Side-chain choices for a nanobody against a DUF2508 protein

A tyrosine stands on a helix of the target, a bacterial DUF2508 family protein, with a second tyrosine beside it and a third two turns away. Leucines and charged residues lie around these rings.

Target sequence: MEELYSIMRDLLEVEYNQESLLRLLRAAEAAYSDEKQEEAKYLANCTKYYLKALQEELQRGINRLDSYIAEEVKKR

Starting nanobody (VHH) sequence: EVQLVESGGGLVQPGRSLTLSCAASGFTVSRNVMGWYRQAPGKQRELVAAIALQRTAYADSVKGRFTISRDNAKNSIYLQMNSLRPEDTALYYCAAMVLKSLAHYWGQGTQVTVSS

Modelled complex:
Amino acid sequence: MEELYSIMRDLLEVEYNQESLLRLLRAAEAAYSDEKQEEAKYLANCTKYYLKALQEELQRGINRLDSYIAEEVKKR
Amino acid sequence: EVQLVESGGGLVQPGRSLTLSCAASGFTVSRNVMGWYRQAPGKQRELVAAIALQRTAYADSVKGRFTISRDNAKNSIYLQMNSLRPEDTALYYCAAMVLKSLAHYWGQGTQVTVSS
Repeated sequence: MEELYSIMRDLLEVEYNQESLLRLLRAAEAAYSDEKQEEAKYLANCTKYYLKALQEELQRGINRLDSYIAEEVKKR
Repeated sequence: EVQLVESGGGLVQPGRSLTLSCAASGFTVSRNVMGWYRQAPGKQRELVAAIALQRTAYADSVKGRFTISRDNAKNSIYLQMNSLRPEDTALYYCAAMVLKSLAHYWGQGTQVTVSS
């Protein structure tokens, strides 16, 4: 039961952190519109790396949940 | 005030190792996107390695030889560079994207020179 709450907390952190992705993307679009090509490139790259990091955190949470369910099924 | 201070550069022979350090102040490295970039003479600045959350990423040219790491207690990131080659010669920069403010910062750089 405590592990299930920990898994849910991790998944909720991914959802919370997605707001940073949206803000990064909007900042990159603004830099591009202002013809700040170097800044736009860095912001886009940071958005890409942060997105991939969040995807991996999500996959970890899903994998933990899957393992939790498999273990609970075995206890039956 | 945000500051990034690199250290550890130098002149080394091919095949040797170096460790670069970047001490950060004014923000927490573990909560932000951190990276190492390099710029060789006559070339554009390129990403070498990045770390965010629990993910690391590397340029293809350094995979297997370089390792980025983070020490949260010292608020620092590191670049372990093994099996150095002459083409690794560059000015190496620590970089941060501070997510709360959407500001990005660069250090002044530390020179790495690999030659016989």

Numbering runs sequentially along each chain and follows no antibody scheme. All structures and effects here are computed, and none has been confirmed by experiment. Each candidate edits the binder and is compared with the baseline, the best design so far. The starting design has no reliably modelled pose, so its contacts are unknown.

1. Q: What does L102Y do, replacing a CDR3 leucine of unknown contacts with an aromatic ring? A: Predicted binding is reduced. Neither version is placed reliably on the target, so contacts cannot explain the loss.

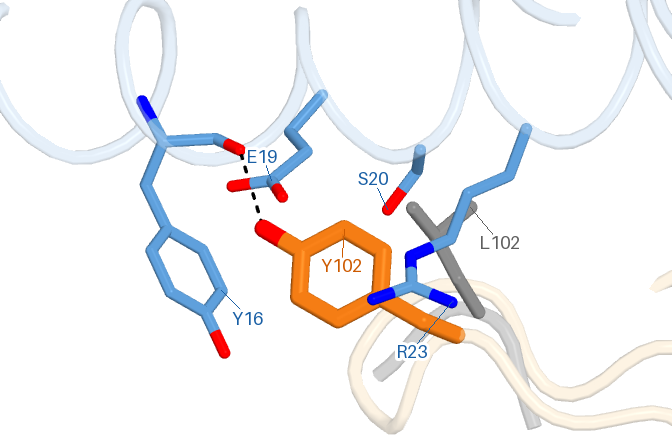
L102Y near target Tyr16, Glu19, Ser20 and Arg23, with the old binder laid onto the new pose, the old side chain gray, the new one orange and target residues blue. Throughout, dashed lines are the polar contacts of just the one model drawn; the text follows the consensus of the predictions, so the two can differ.

2. Q: Ala52 in CDR2 has no known partners. How does A52V, which adds two methyl groups, fare? A: Predicted binding is unchanged and the pose stays uncertain. The baseline keeps alanine.

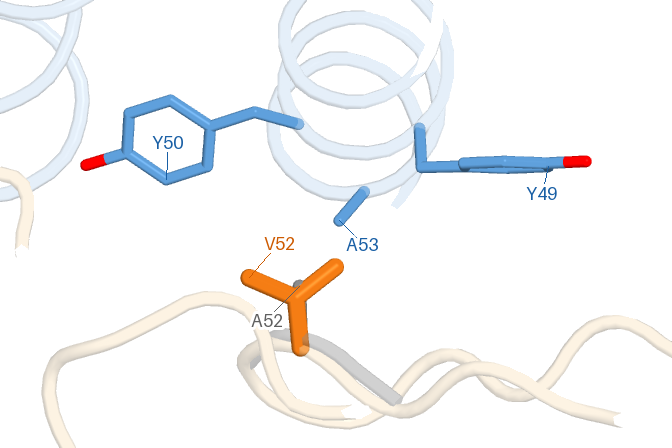
A52V beside target Tyr49, Tyr50 and Ala53.

3. Q: What if L102D puts a negative charge in place of Leu102, whose contacts remain unknown? A: Computed binding goes down, again without a trustworthy pose. The position may prefer an aliphatic side chain to either an acid or a ring.

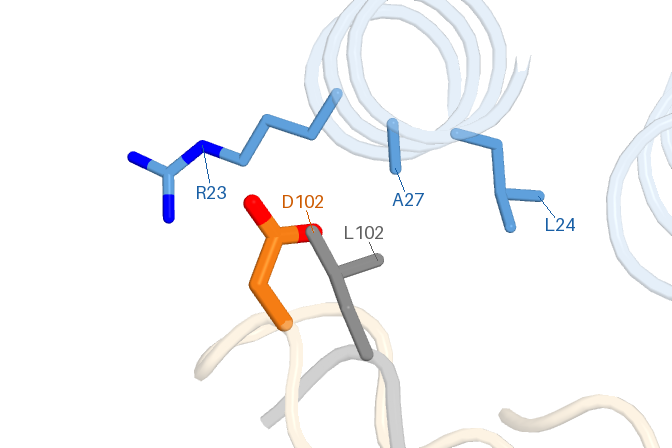
L102D with target Arg23, Leu24 and Ala27.

4. Q: R55M/A57M installs methionines at two CDR2 positions with no established contacts. What follows? A: The candidate underperforms in silico. Its placement is unresolved, and the effect of removing a charge cannot be separated from that of enlarging the alanine.

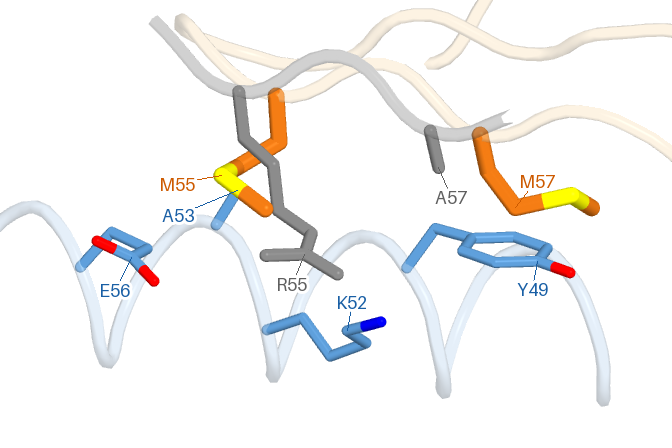
R55M/A57M near target Tyr49, Lys52, Ala53 and Glu56.

5. Q: How does L53W compare, trading a CDR2 leucine of undetermined contacts for tryptophan? A: It comes out behind in the prediction. The indole may be too large, though there is no dependable pose to check this against.

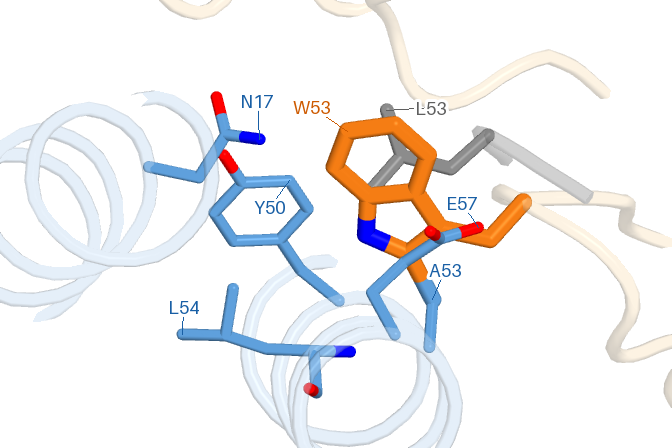
L53W among target Asn17, Tyr50, Ala53, Leu54 and Glu57.

6. Q: The partners of Met97 in CDR3 are also unknown. What is the effect of M97F? A: The predicted effect is negative, and the starting design remains the baseline. The pose is still unsettled, but a rigid ring may fit less easily than a flexible chain.

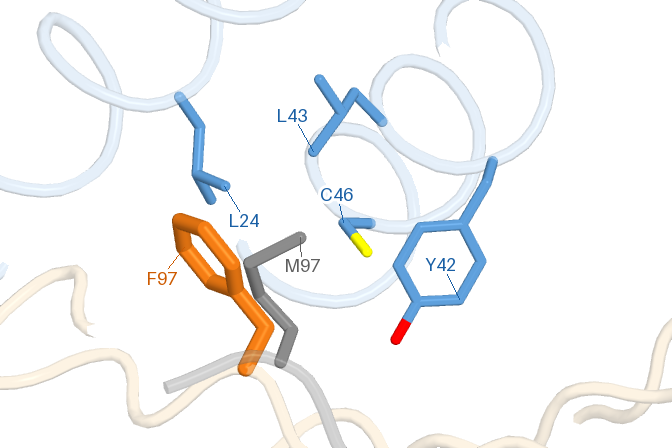
M97F with target Leu24, Tyr42, Leu43 and Cys46.

7. Q: What happens when R55S exchanges Arg55, with no assigned contacts, for a small polar residue? A: Predicted binding is greatly improved, and this becomes the baseline. The binder now takes a credible pose, with Ser55 resting against target Ala53 and hydrogen bonding to target Glu56. A short hydroxyl side chain probably allows a close approach to the helix that the long arginine hinders.

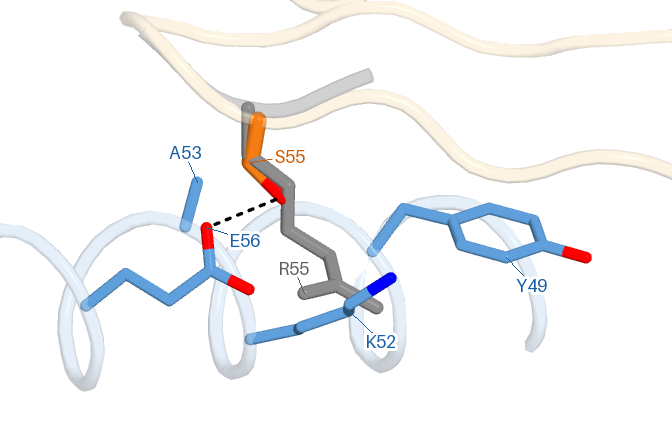
R55S beside target Tyr49, Lys52, Ala53 and Glu56.

8. Q: Val33 in CDR1 lies against target Cys46 and Tyr50. What does V33Y do? A: Computed binding goes down, so valine stays. Tyr33 keeps only the cysteine contact. Binder Ala50 also loses target Tyr49, and the backbone hydrogen bonds from binder Thr56 and Leu99 to target Lys52 and Arg23 disappear. The ring likely props the surfaces apart.

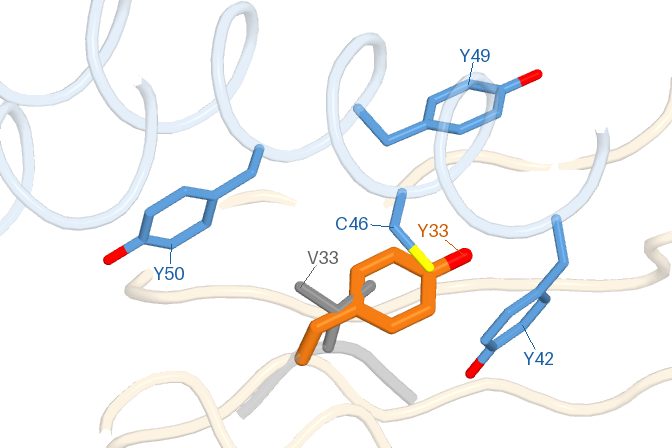
V33Y with target Tyr42, Cys46, Tyr49 and Tyr50.

9. Q: Ser55 touches target Ala53 and hydrogen bonds to Glu56. Does the extra methyl of S55T matter? A: Predicted binding is about the same, and serine is kept. Thr55 preserves both interactions and adds packing against target Lys52 and Glu56, while binder Thr56 loses its backbone bond to that lysine. Gain and loss may cancel.

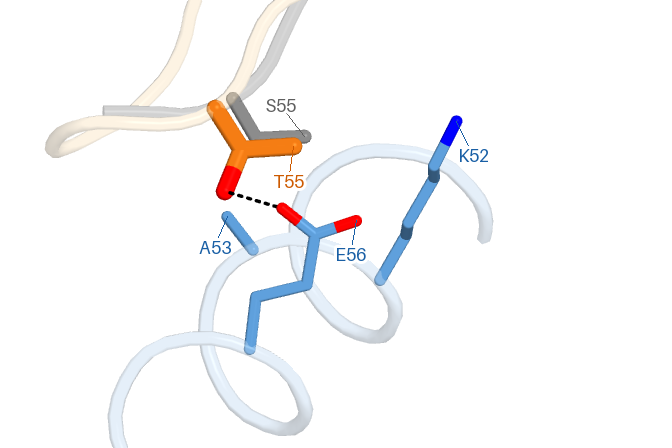
S55T near target Lys52, Ala53 and Glu56.

10. Q: Lys100 in CDR3 only grazes target Arg23. What comes of removing its charge with K100Q? A: The prediction is level, leaving the baseline as it is. Gln100 makes a backbone hydrogen bond to the arginine, an interaction that needs no particular side chain.

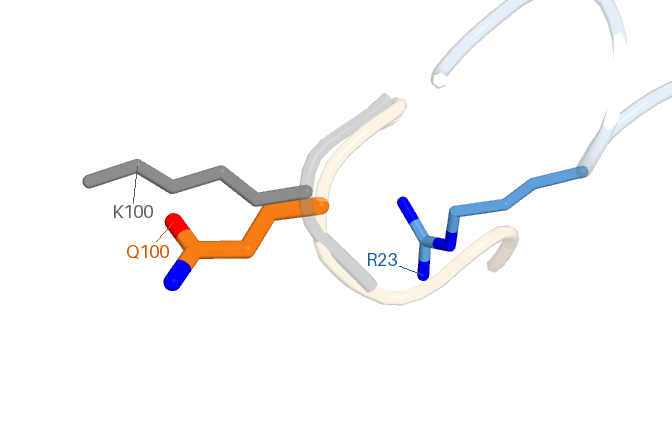
K100Q beside target Arg23.

11. Q: And if K100F puts a ring in place of that same lysine, at the fringe of target Arg23? A: Computed binding holds steady, and lysine stays. Phe100 makes the same backbone bond as glutamine. With charged, polar and aromatic residues faring alike, this side chain probably contributes little.

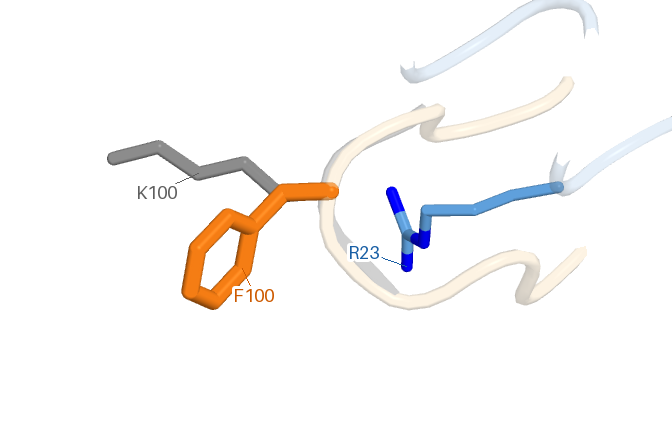
K100F beside target Arg23.

12. Q: In the current baseline, Leu102 sits against target Arg23 and Leu24. How does L102I, a swap between isomers, fare? A: It outperforms in silico and is carried forward. Ile102 touches the same residues, so the contacts alone do not explain the gain. Branching nearer the backbone may fit the patch better or steady the loop.

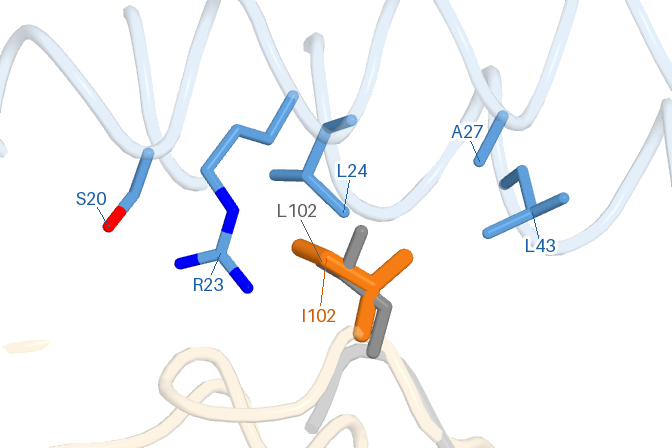
L102I with target Ser20, Arg23, Leu24, Ala27 and Leu43.

13. Q: Leu99 in CDR3 nestles among target Ser20, Leu24 and Tyr50 and has a backbone hydrogen bond to Arg23. What does L99F do? A: Predicted binding is sharply reduced, and the edit is dropped. The binder can no longer be placed with confidence, suggesting that this space between helices cannot take a phenyl ring.

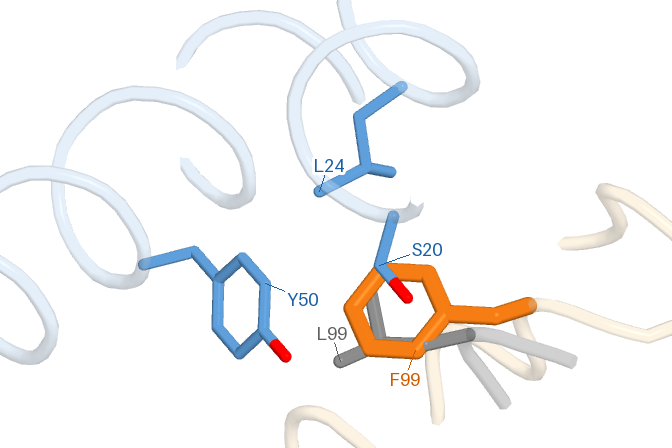
L99F among target Ser20, Leu24 and Tyr50.

14. Q: Binder Ala50 in CDR2 meets target Tyr49. What is the effect of adding a hydroxyl through A50S? A: The predicted effect is neutral, so alanine remains. Ser50 keeps the contact, and binder Ser55 gains a hydrogen bond to target Lys52. Either small residue seems to fit beside the ring.

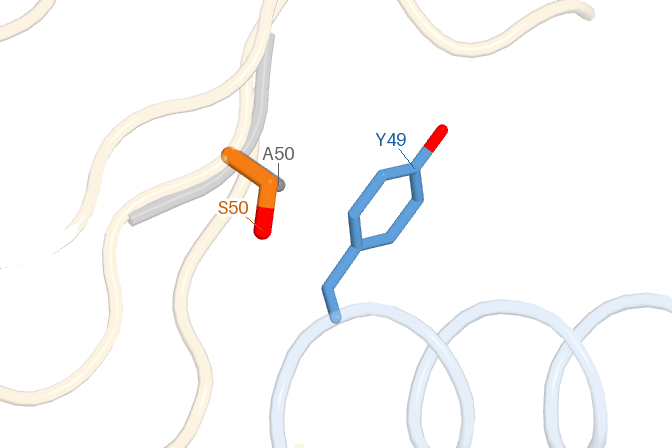
A50S next to target Tyr49.

15. Q: Binder Leu53 contacts target Tyr50, Ala53, Leu54 and Glu57. How does L53I, a swap between isomers, fare? A: It comes out far behind in the prediction, and leucine stays. No reliable pose remains. Since tryptophan is also disfavored here, leucine's shape probably matters more than hydrophobicity alone.

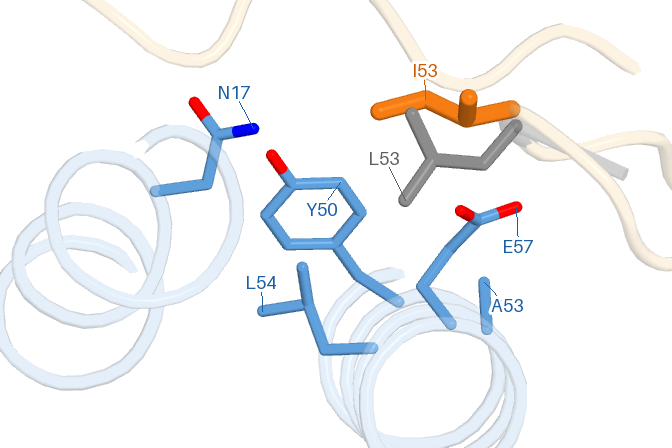
L53I laid onto the earlier design's pose, with target Asn17, Tyr50, Ala53, Leu54 and Glu57.

16. Q: Ala57 in CDR2 touches target Tyr49, and His104 in CDR3 touches target Tyr42. What does A57V/H104S do? A: Computed binding goes up, and both edits enter the baseline. Val57 reaches target Lys52 as well as Tyr49, while Ser104 retains target Tyr42. Binder Val33 trades target Cys46 for Tyr49, and binder Ser55 gains a hydrogen bond to target Lys52. Fuller packing along the helix may help, but neither edit is tested alone, so neither can take the credit.

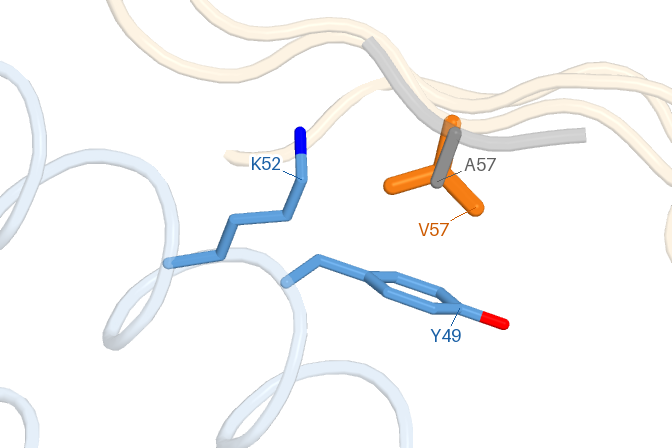
The A57V edit with target Tyr49 and Lys52.

17. Q: Met97 lies among target Leu24, Tyr42, Leu43 and Cys46. What happens with M97Y? A: The predicted effect is strongly negative, and methionine is kept. Tyr97 holds only the leucines. Binder Leu99 loses its backbone bond to target Arg23, and binder Ile102 leaves target Leu24. Binder Val33 shifts from target Tyr49 back to Cys46, and binder Ala96 gains a backbone bond to target Tyr42. As with phenylalanine, a stiff ring seems a poor match for this hollow.

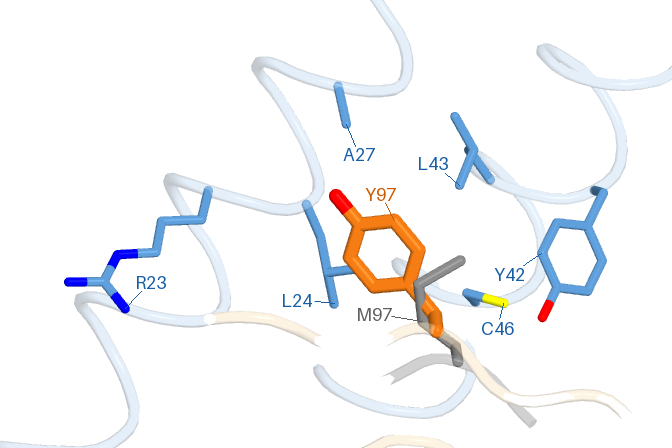
M97Y among target Arg23, Leu24, Ala27, Tyr42, Leu43 and Cys46.

18. Q: Ile102 rests on target Arg23 and Leu24. What does shortening it with I102V do? A: Predicted binding is essentially unchanged, and isoleucine stays. Val102 keeps both partners, although a backbone bond that binder Lys100 makes to target Arg23 in this baseline is lost. Valine shares isoleucine's branch near the backbone, which may be the useful feature.

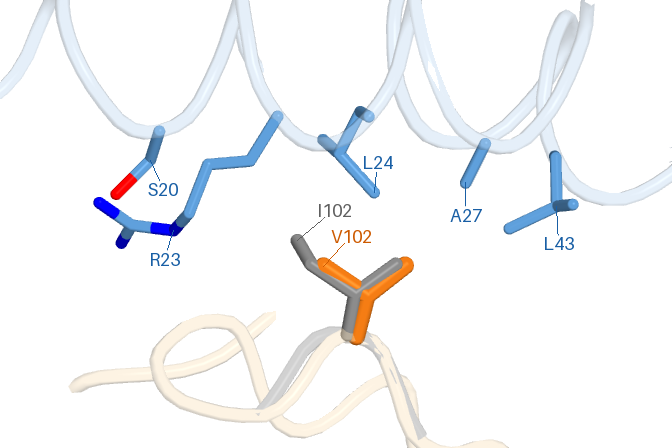
I102V with target Ser20, Arg23, Leu24, Ala27 and Leu43.

The best design overall is candidate 16, carrying R55S/A57V/L102I/H104S. It comes out far ahead of the start in the prediction, with an interface modelled at moderate confidence.

Final sequence: EVQLVESGGGLVQPGRSLTLSCAASGFTVSRNVMGWYRQAPGKQRELVAAIALQSTVYADSVKGRFTISRDNAKNSIYLQMNSLRPEDTALYYCAAMVLKSIASYWGQGTQVTVSS

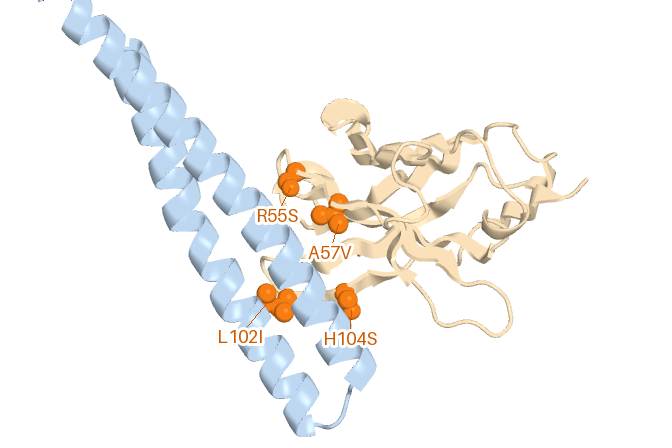
The whole final complex, with the target pale blue, the binder pale orange and side chains that differ from the start as orange spheres.

The predictions favor a binder that covers this target's tyrosines and leucines with closely fitting, mostly nonaromatic side chains. The core appears to be flexible Met97 in the hollow by target Leu24 and Tyr42, together with Leu53, Leu99 and Val33 around target Tyr50. Binder Leu47, Val57 and a small residue at 50 cover target Tyr49, while Ser104 and framework residues Tyr37 and Trp106 meet target Tyr42. Val57 and Ser104 are supported only as a pair. Binder position 102 does best with isoleucine or valine.

For polar contacts, the predictions favor serine or threonine at binder position 55, within reach of target Glu56. Binder Gln54 hydrogen bonds to target Glu57, and backbone bonds engage target Lys52 and Arg23, with the side chain at binder position 100 free to vary among those tried. The choices to avoid in the binder, by these predictions, are arginine at 55, aspartate at 102, isoleucine at 53, and the aromatic rings tried at 33, 53, 97, 99 and 102.